Designing an antibody against a YcfA family protein

The target is a YcfA family protein from the bacterial candidate phyla. The site of interest is a largely helical surface, bordered by loops and a few strand residues.

The target sequence: MPKPYPLRLLLRILKSKGFFFVSQTGSHAKYRKESTMTLTVIVPIHEKEITYGTFRSIVRQANLTKEDFNKK

The starting binder, an antibody Fv with a heavy and a light chain: VH: EVQLVESGGGLVQPGRSLRLSCTASGFTLSSYIMSWVRQAPGKGLEWVAEIDKFEGEIHTEYAESVKGRFTISRDDSKSIVYLQMNSLRTEDTALYYCTREHLGYRSSGGGDDDDLFVWGKGTTVTVSS VL: DIQMTQSPSSVSASVGDRVTITCRASQSVYNNLNWYQQKPGKAPKLLIYAASRLQSGVPSRFSGSGSGTDFTLTISSLQPEDFASYFCQQLKDLPYTFGGGTKVEME

Backbone model:
């Protein structure tokens, strides 16, 4: 079974890439990055871990790459 | 020039096995998500399986219709993706496409990647008695 | 699974016509929706990603709109090479389901 992605790590990376918390509606939080193009990302926050499919959707919304998730 | 070439299809009886291969060229296999999508004759498209290597870990996902019967795998040194299909059923009859995808909508190589989704020509699997 | 309902299943049209194809998702997929064109005997070709973004090399007569659950692909002025099948795909969550397709045919 594929390993889910930790929510805390995802949020840390989003923040390090310039995303900031905007609002929460129920079990979902909105994050935003202001740049040449405003990016909005909806993150489910009801679980400590995120399915890999949801993770891929968030990466698309955030316009990030695989390398943005490398630890240094 | 990015290419995906599928092989290993054929005619088999129900309950038998086949292994499909997808030979990739023109890119580094481990940098991408690789998938199989199938299309039954005269029907729509169905996503089957995907494989990615992320943070040193292999991630695989399967459609419920094939879970437990199909296994996706890869050999990065040979640039080949495999789909092992066991316990084949008549409803598995389809043209099987190999696809290349990014984790997001862009590559790490800078700028937008013009080939966000690359498809092979497909290989035909026919399961009948 | 997120069901993708595509309509119409086929449309007869002439060169120069405006053609509109819709997809409806059983739950919100935000903007995680692709549109593909598939000609007989060929693999699908990406036209639109992220609901409304035109893939490089795709003619501007193709456009996508919508978000959430309701999506539209529009061909503003049909050309001879546009007679093909068209599919939507949601990429919000696994399994990444496709619509049933729309065949655009002459006459």
């Amino acid at each position: 079974m594929p390993k889910p992605y930790p929510l805390r790590l995802l949020l840390r990376i989003l923040k390090s890439k310039g995303f900031f918390f905007v609002s929460q509606t129920g079990s979902h939080a909105k994050y935003r990055k202001e740049s040449t193009m405003t990016l909005t990302v909806i993150v489910p926050i009801h679980e400590k871990e995120i399915t890999y499919g949801t993770f891929r959707s968030i990466v698309r919304q955030a316009n990030l790459t695989k390398e943005d998730f490398n630890k240094k | 020039e990015v290419q995906l070439v599928e092989s290993g299809g054929g005619l088999v009886q129900p309950g038998r096995s086949l292994r499909l291969s997808c030979t990739a060229s023109g890119f580094t296999l481990s940098s991408y998500i690789m998938s199989w999508v199938r299309q039954a004759p005269g029907k729509g498209l169905e996503w089957v399986a995907e494989i990615d290597k992320f943070e040193g870990e292999i991630h695989t996902e399967y459609a419920e219709s094939v879970k437990g019967r199909f296994t996706i795998s890869r050999d990065d040194s040979k640039s080949i993706v495999y789909l092992q299909m066991n316990s084949l059923r008549t409803e598995d009859t389809a043209l099987y496409y190999c696809t290349r995808e990014h984790l997001g909508y862009r590559s790490s190589g800078g700028g937008d990647d013009d080939d966000l989704f690359v498809w092979g020509k497909g290989t035909t699997v026919t399961v009948s008695s | 699974d997120i069901q993708m309902t595509q309509s119409p299943s086929s449309v007869s049209a002439s060169v120069g016509d405006r053609v509109t194809i819709t997809c409806r998702a059983s739950q919100s997929v935000y903007n995680n929706l692709n549109w593909y064109q598939q000609k007989p005997g060929k693999a699908p070709k990406l036209l639109i990603y992220a609901a409304s973004r035109l893939q490089s090399g795709v003619p501007s007569r193709f456009s996508g709109s919508g978000s959430g659950t309701d999506f539209t692909l529009t061909i503003s002025s049909l050309q001879p090479e546009d007679f093909a099948s068209y599919f939507c795909q949601q990429l919000k969550d696994l399994p990444y389901t496709f619509g049933g397709g729309t065949k655009v045919e002459m006459e």

Numbering runs sequentially along each chain rather than following an antibody scheme. Every structure here, and the effect of every edit, is inferred from computation rather than measured. Each design is made from, and compared with, the best so far, which we call the template.

Does heavy I33Q/G104F, in CDR-H1 and CDR-H3, reduce the predicted affinity? The starting binder cannot be placed reliably on the target, so we have no contacts to go on. Yes, it reduces it. The placement remains uncertain, leaving no structural explanation, and the template stands.

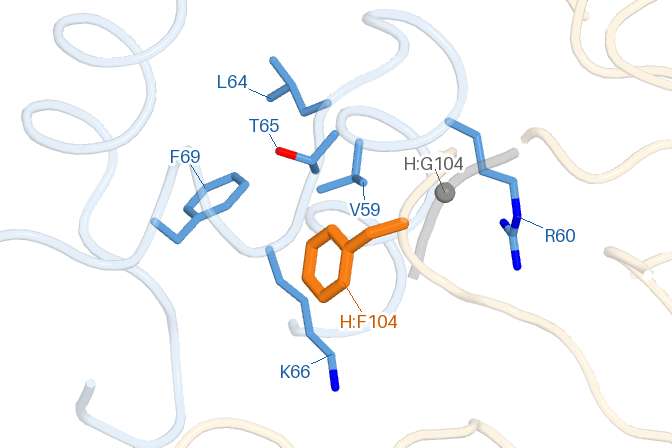
Heavy G104F with target V59, R60, L64, T65, K66 and F69; in close-ups the old side chain is gray, the new one orange and target residues blue. These views use one predicted model apiece and draw its polar contacts as dashes; only those that persist from model to model count as bonds in the text.

Would light L94F, in CDR-L3 and again with no reliable contacts to guide us, be expected to give a better binder? Yes, a far better one. The complex now takes a definite shape, with light F94 against target Y52 and G53. A flat ring probably suits the exposed backbone of a glycine beside a tyrosine. This design becomes the template.

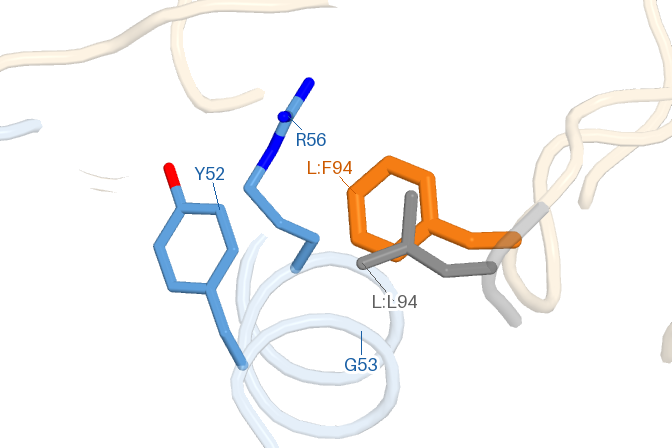
Light L94F with target Y52, G53 and R56.

What is the verdict on heavy Y105D/R106S? In CDR-H3, heavy Y105 rests on target R60, while heavy R106 lies against target N63 and T65 and hydrogen-bonds to the former's backbone. The prediction is detrimental. Heavy D105 hydrogen-bonds to target N63, but heavy S106 finds no lasting partner. Although CDR-H2 gains contacts, light F94 leaves target Y52. The short polar side chains may not replace the surface that the long ones cover.

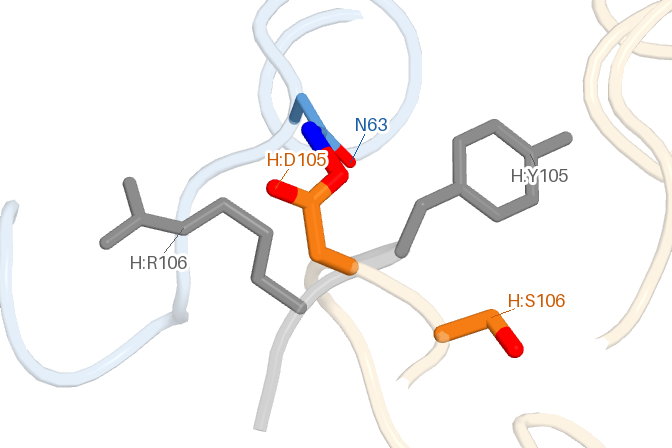
Heavy Y105D/R106S with target N63, the old binder laid onto the new pose.

Is heavy I33V/H59P predicted to bind better or worse than the template? Heavy I33 touches target R56, and heavy H59, in CDR-H2, sits against target P2 and Y52. Worse; modelled binding drops. Both new residues keep those partners, but despite some gains elsewhere, the heavy chain loses packing contacts with target V59, R60 and F69. Proline may strain the backbone, though we cannot separate the two edits.

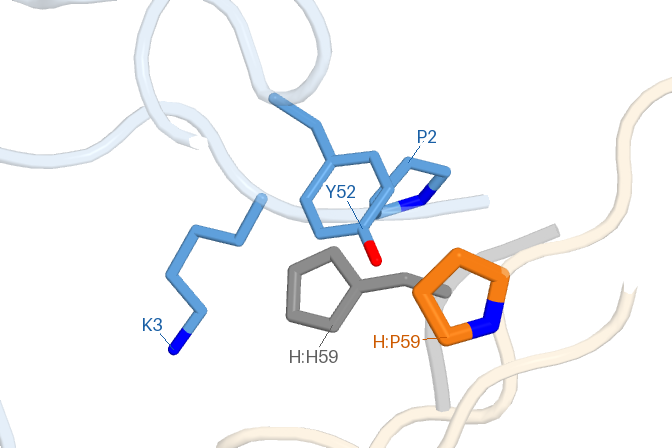
Heavy H59P with target P2, K3 and Y52.

What would you anticipate from heavy H59M alone, replacing that same histidine beside target P2 and Y52? A steep decline in predicted binding. The binder no longer settles convincingly on the target. Taken with the proline design, this suggests that histidine's flat, polar ring supplies a fit that neither replacement reproduces.

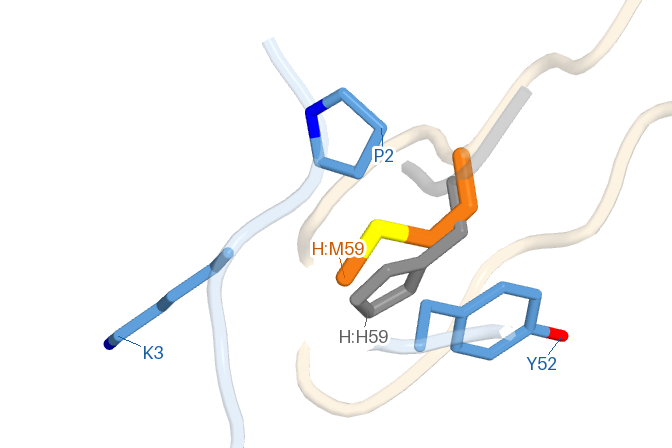
Heavy H59M with target P2, K3 and Y52.

Judge heavy S108Q, at a CDR-H3 serine that only grazes target E67: does predicted binding drop? No, it holds steady. The longer glutamine reaches target K66, but a contact between two flexible side chains may be worth little. The template keeps its serine.

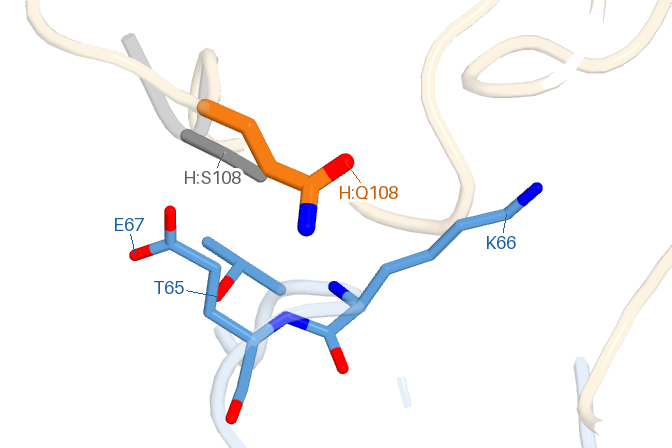
Heavy S108Q with target T65, K66 and E67.

Does light D93L, at a CDR-L3 aspartate that brushes target G53 and T54, reduce the predicted affinity? No, it leaves it about where it is. The leucine makes no persistent contact, and a hydrophobic group presumably earns nothing without a surface to cover. The edit is not kept.

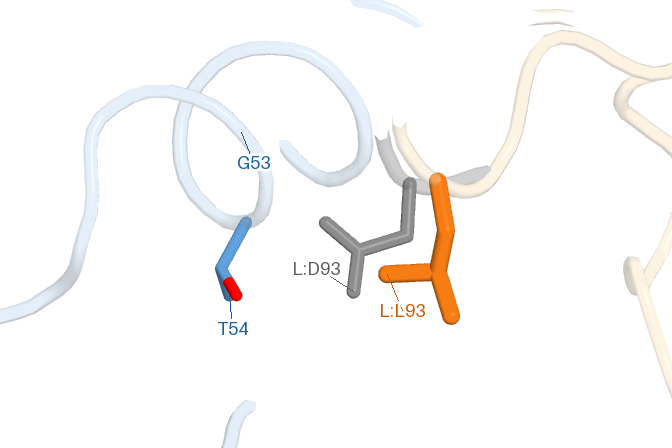
Light D93L with target G53 and T54.

Would heavy S31D/Y32F give us a better binder? Both CDR-H1 residues are only just within reach of target K66. No, the prediction is an equivalent binder. The replacements stay equally peripheral, so the new negative charge probably meets the lysine too loosely to help. The template is unchanged.

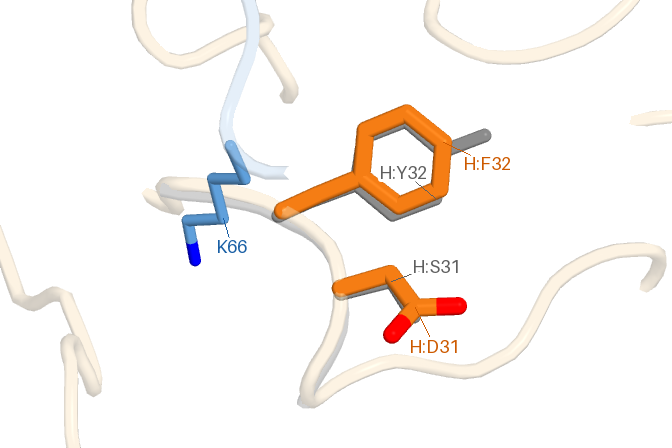
Heavy S31D/Y32F with target K66.

What is the verdict on heavy D52N/L103F? Heavy D52, in CDR-H2, hydrogen-bonds to target Y52 and forms a salt bridge with target K66; heavy L103, in CDR-H3, lies on target F55, V59 and K66. The prediction is beneficial. Heavy N52 hydrogen-bonds to both old partners, and heavy F103 keeps the leucine's contacts while reaching target T65 and F69. Light Y96 also gains packing against target R60. Fuller coverage of a hydrophobic patch is a plausible reason, though neither edit is tested alone. Both enter the template.

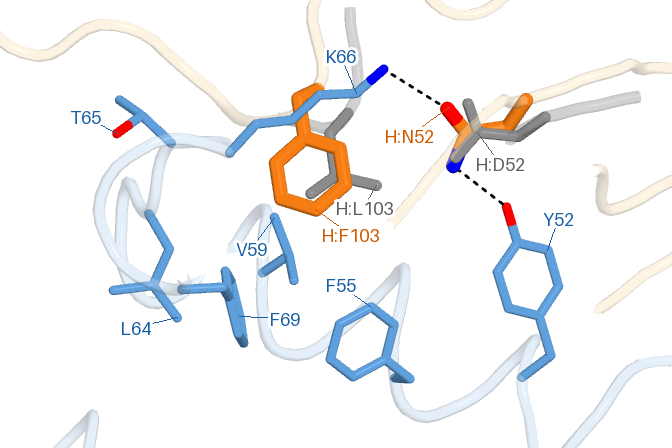
Heavy D52N/L103F with target Y52, F55, V59, T65, K66 and F69.

Should light N32T/F94V bind better or worse? Light N32, in CDR-L1, hydrogen-bonds to target S57, and light F94 covers target Y52 and G53. Worse; predicted binding falls. Light T32 trades the hydrogen bond for contact with target R60, light V94 has no stable partner, and light Y96 loses its hydrogen bond to target R60. Valine is probably too short to stand in for the ring, although the threonine may share the blame.

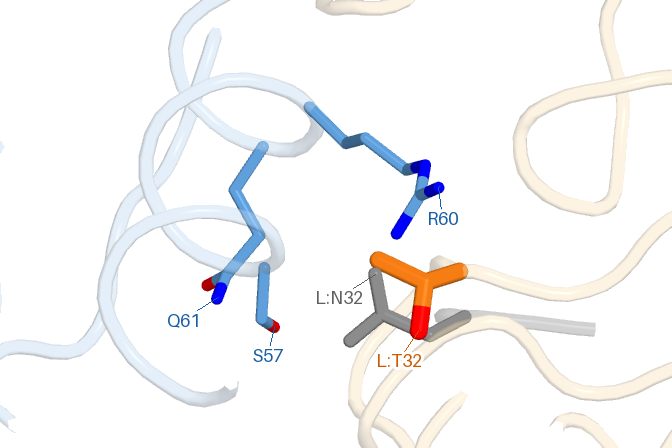
Light N32T with target S57, R60 and Q61.

What would you anticipate from heavy F54H with light N31L? Heavy F54, in CDR-H2, nestles among target Y5, F55 and F69, while light N31, in CDR-L1, skims target Q61. A decline in predicted binding. Heavy H54 keeps target F55 but exchanges its other partners for target Y52 and K66, and light L31 holds on to nothing. A salt bridge from heavy E57 to target K3 also goes. The aromatic cluster may prefer the less polar ring, but the edits are not separated.

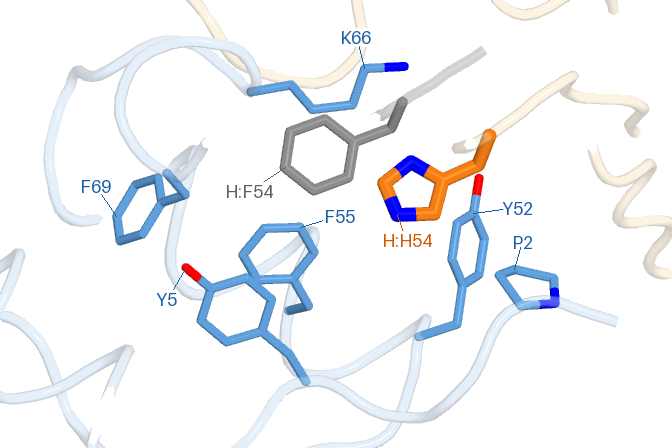
Heavy F54H with target Y5, Y52, F55, K66 and F69.

Judge heavy Y32E with light L91Y/D93H. Heavy Y32 and light D93 hardly meet target K66 and G53, respectively, whereas light L91, in CDR-L3, presses on target R60 and hydrogen-bonds to it through its backbone. Does predicted binding drop? Yes, sharply, and no trustworthy arrangement remains to inspect. Since the two peripheral positions tolerate other substitutions, crowding by light Y91 is a reasonable suspect, though unproven.

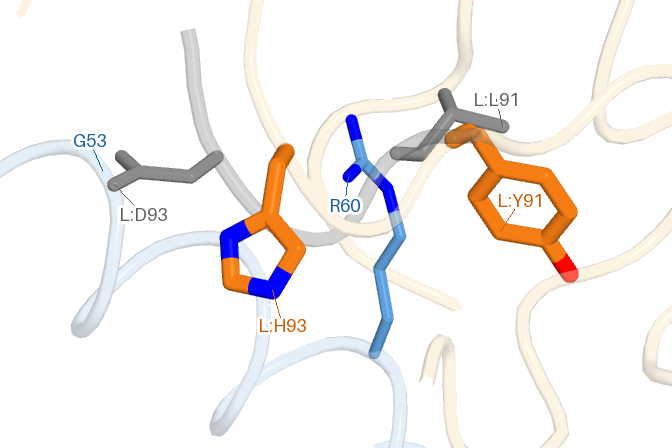
Light L91Y/D93H with target G53 and R60.

Does heavy I33V/S107P with light N32L reduce the predicted affinity? Heavy I33 leans on target R56, heavy S107 in CDR-H3 has no regular partner, and light N32 hydrogen-bonds to target S57. No, it raises it greatly. Light L32 spreads across target S57, R60 and Q61, while heavy V33 and P107 only graze target R56 and T65, respectively. Heavy E55 gains a salt bridge to target K71 as heavy E57 loses its own to target K3. Leucine may suit the carbon stems of those polar side chains, and proline may steady its loop, but the credit belongs to the set. All three enter the template.

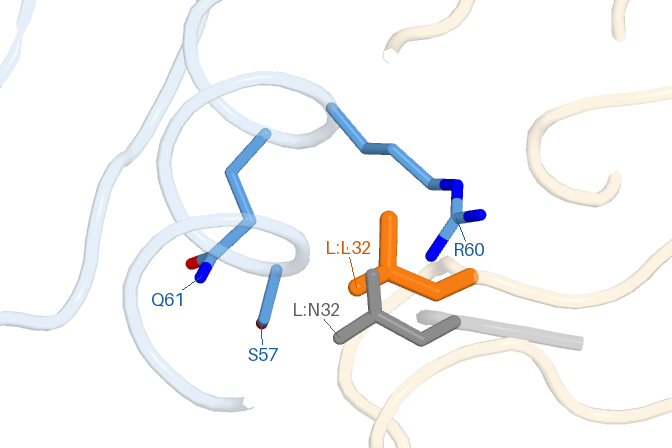
Light N32L with target S57, R60 and Q61.

Would heavy K53E/E55K, a charge swap in CDR-H2, give us a better binder? The backbone of heavy K53 hydrogen-bonds to target K66, and heavy E55 pairs with target K71. No, it is modelled as equivalent, and the template stays. The backbone bond survives, while heavy K55 merely brushes target Y5, L9, F69 and N70. The lost salt bridge may matter little, or a new one between heavy E101 and target R60 may offset it.

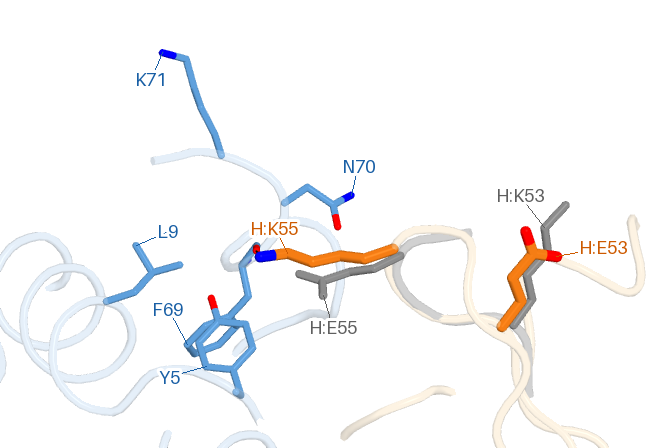
Heavy K53E/E55K with target Y5, L9, F69, N70 and K71.

What is the verdict on heavy S31D with light L32D/F94Y? Heavy S31 scarcely reaches target K66, light L32 covers target S57, R60 and Q61, and light F94 rests on target Y52 and G53. The prediction is detrimental. Light D32 hydrogen-bonds to target S57 and still touches R60, but gives up Q61. Light Y94 keeps the ring's contacts and adds a hydrogen bond to target R56, while heavy D31 stays unengaged. The added polar bonds may not repay the cost of stripping water from these groups.

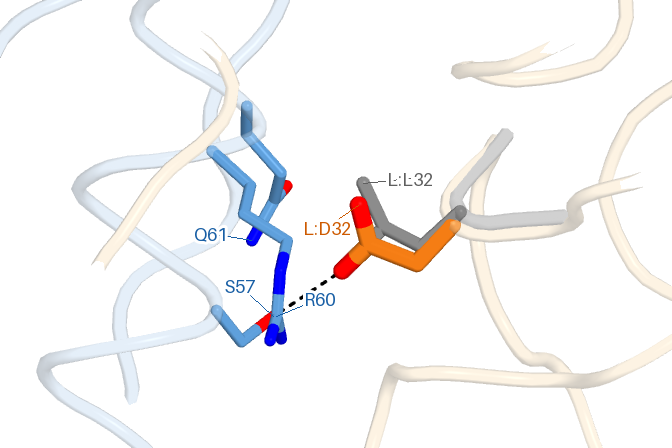
Light L32D with target S57, R60 and Q61.

Should light L32Y alone, replacing the leucine over target S57, R60 and Q61, bind better or worse? Far worse; predicted binding drops steeply. The tyrosine hydrogen-bonds to the backbone of target I42 and keeps S57 and Q61, but leaves R60. Across the interface, heavy E55 parts from target K71. The ring is probably too bulky for this spot and shifts the whole binder.

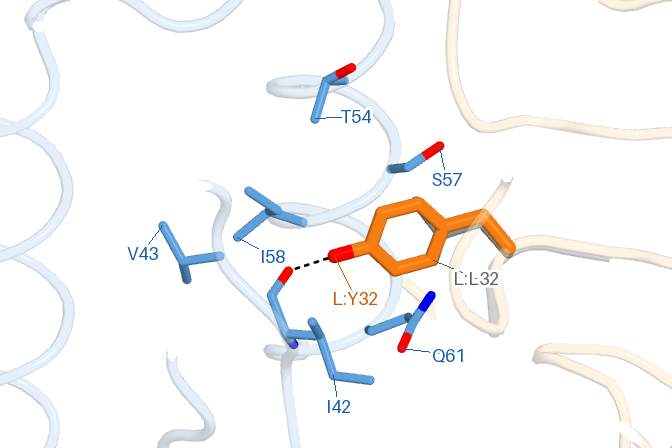
Light L32Y with target I42, V43, T54, S57, I58 and Q61, the old binder laid onto the new pose.

The best design of the series carries heavy I33V/D52N/L103F/S107P and light N32L/L94F. It is predicted to bind far better than the starting binder, with a confidently modelled interface.

Its sequence: VH: EVQLVESGGGLVQPGRSLRLSCTASGFTLSSYVMSWVRQAPGKGLEWVAEINKFEGEIHTEYAESVKGRFTISRDDSKSIVYLQMNSLRTEDTALYYCTREHFGYRPSGGGDDDDLFVWGKGTTVTVSS VL: DIQMTQSPSSVSASVGDRVTITCRASQSVYNLLNWYQQKPGKAPKLLIYAASRLQSGVPSRFSGSGSGTDFTLTISSLQPEDFASYFCQQLKDFPYTFGGGTKVEME

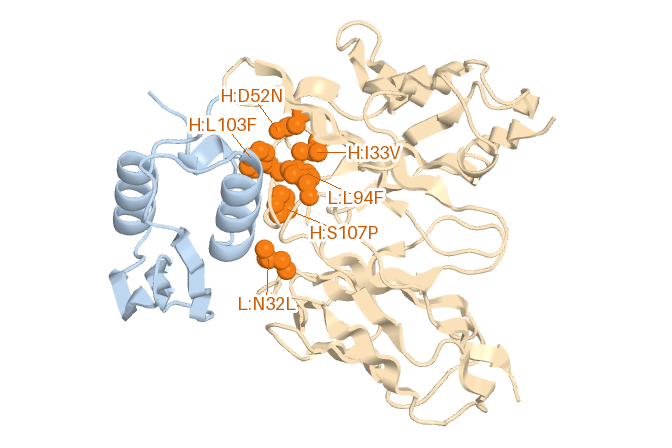
The whole final complex, with the target pale blue, the binder pale orange and the side chains that differ from the start as orange spheres.

What, then, does this target want? The predictions favor aromatic rings around target Y52, G53, F55 and V59, supplied by phenylalanines at light 94, heavy 54 and heavy 103. Only light F94 is supported by an isolated edit. They also favor histidine at heavy 59, against target P2 and Y52, and a medium-sized hydrophobic side chain, leucine, at light 32, across target S57, R60 and Q61. In the best model, light L91, light Y96 and heavy Y105 surround target R60, and heavy R106 lies along target N63 and T65. Heavy E50 pairs with target R56, and heavy N52 hydrogen-bonds to target Y52.

The predictions disfavor methionine at heavy 59 and tyrosine at light 32. With less certainty, because the edits come in groups, they also disfavor proline at heavy 59, small polar residues at light 32 or heavy 105 and 106, histidine at heavy 54, valine at light 94 and a bulky ring at light 91. Edits at the rim, such as heavy S108Q or light D93L, change little. On this surface, the predictions favor well-fitted packing over extra hydrogen bonds or charges.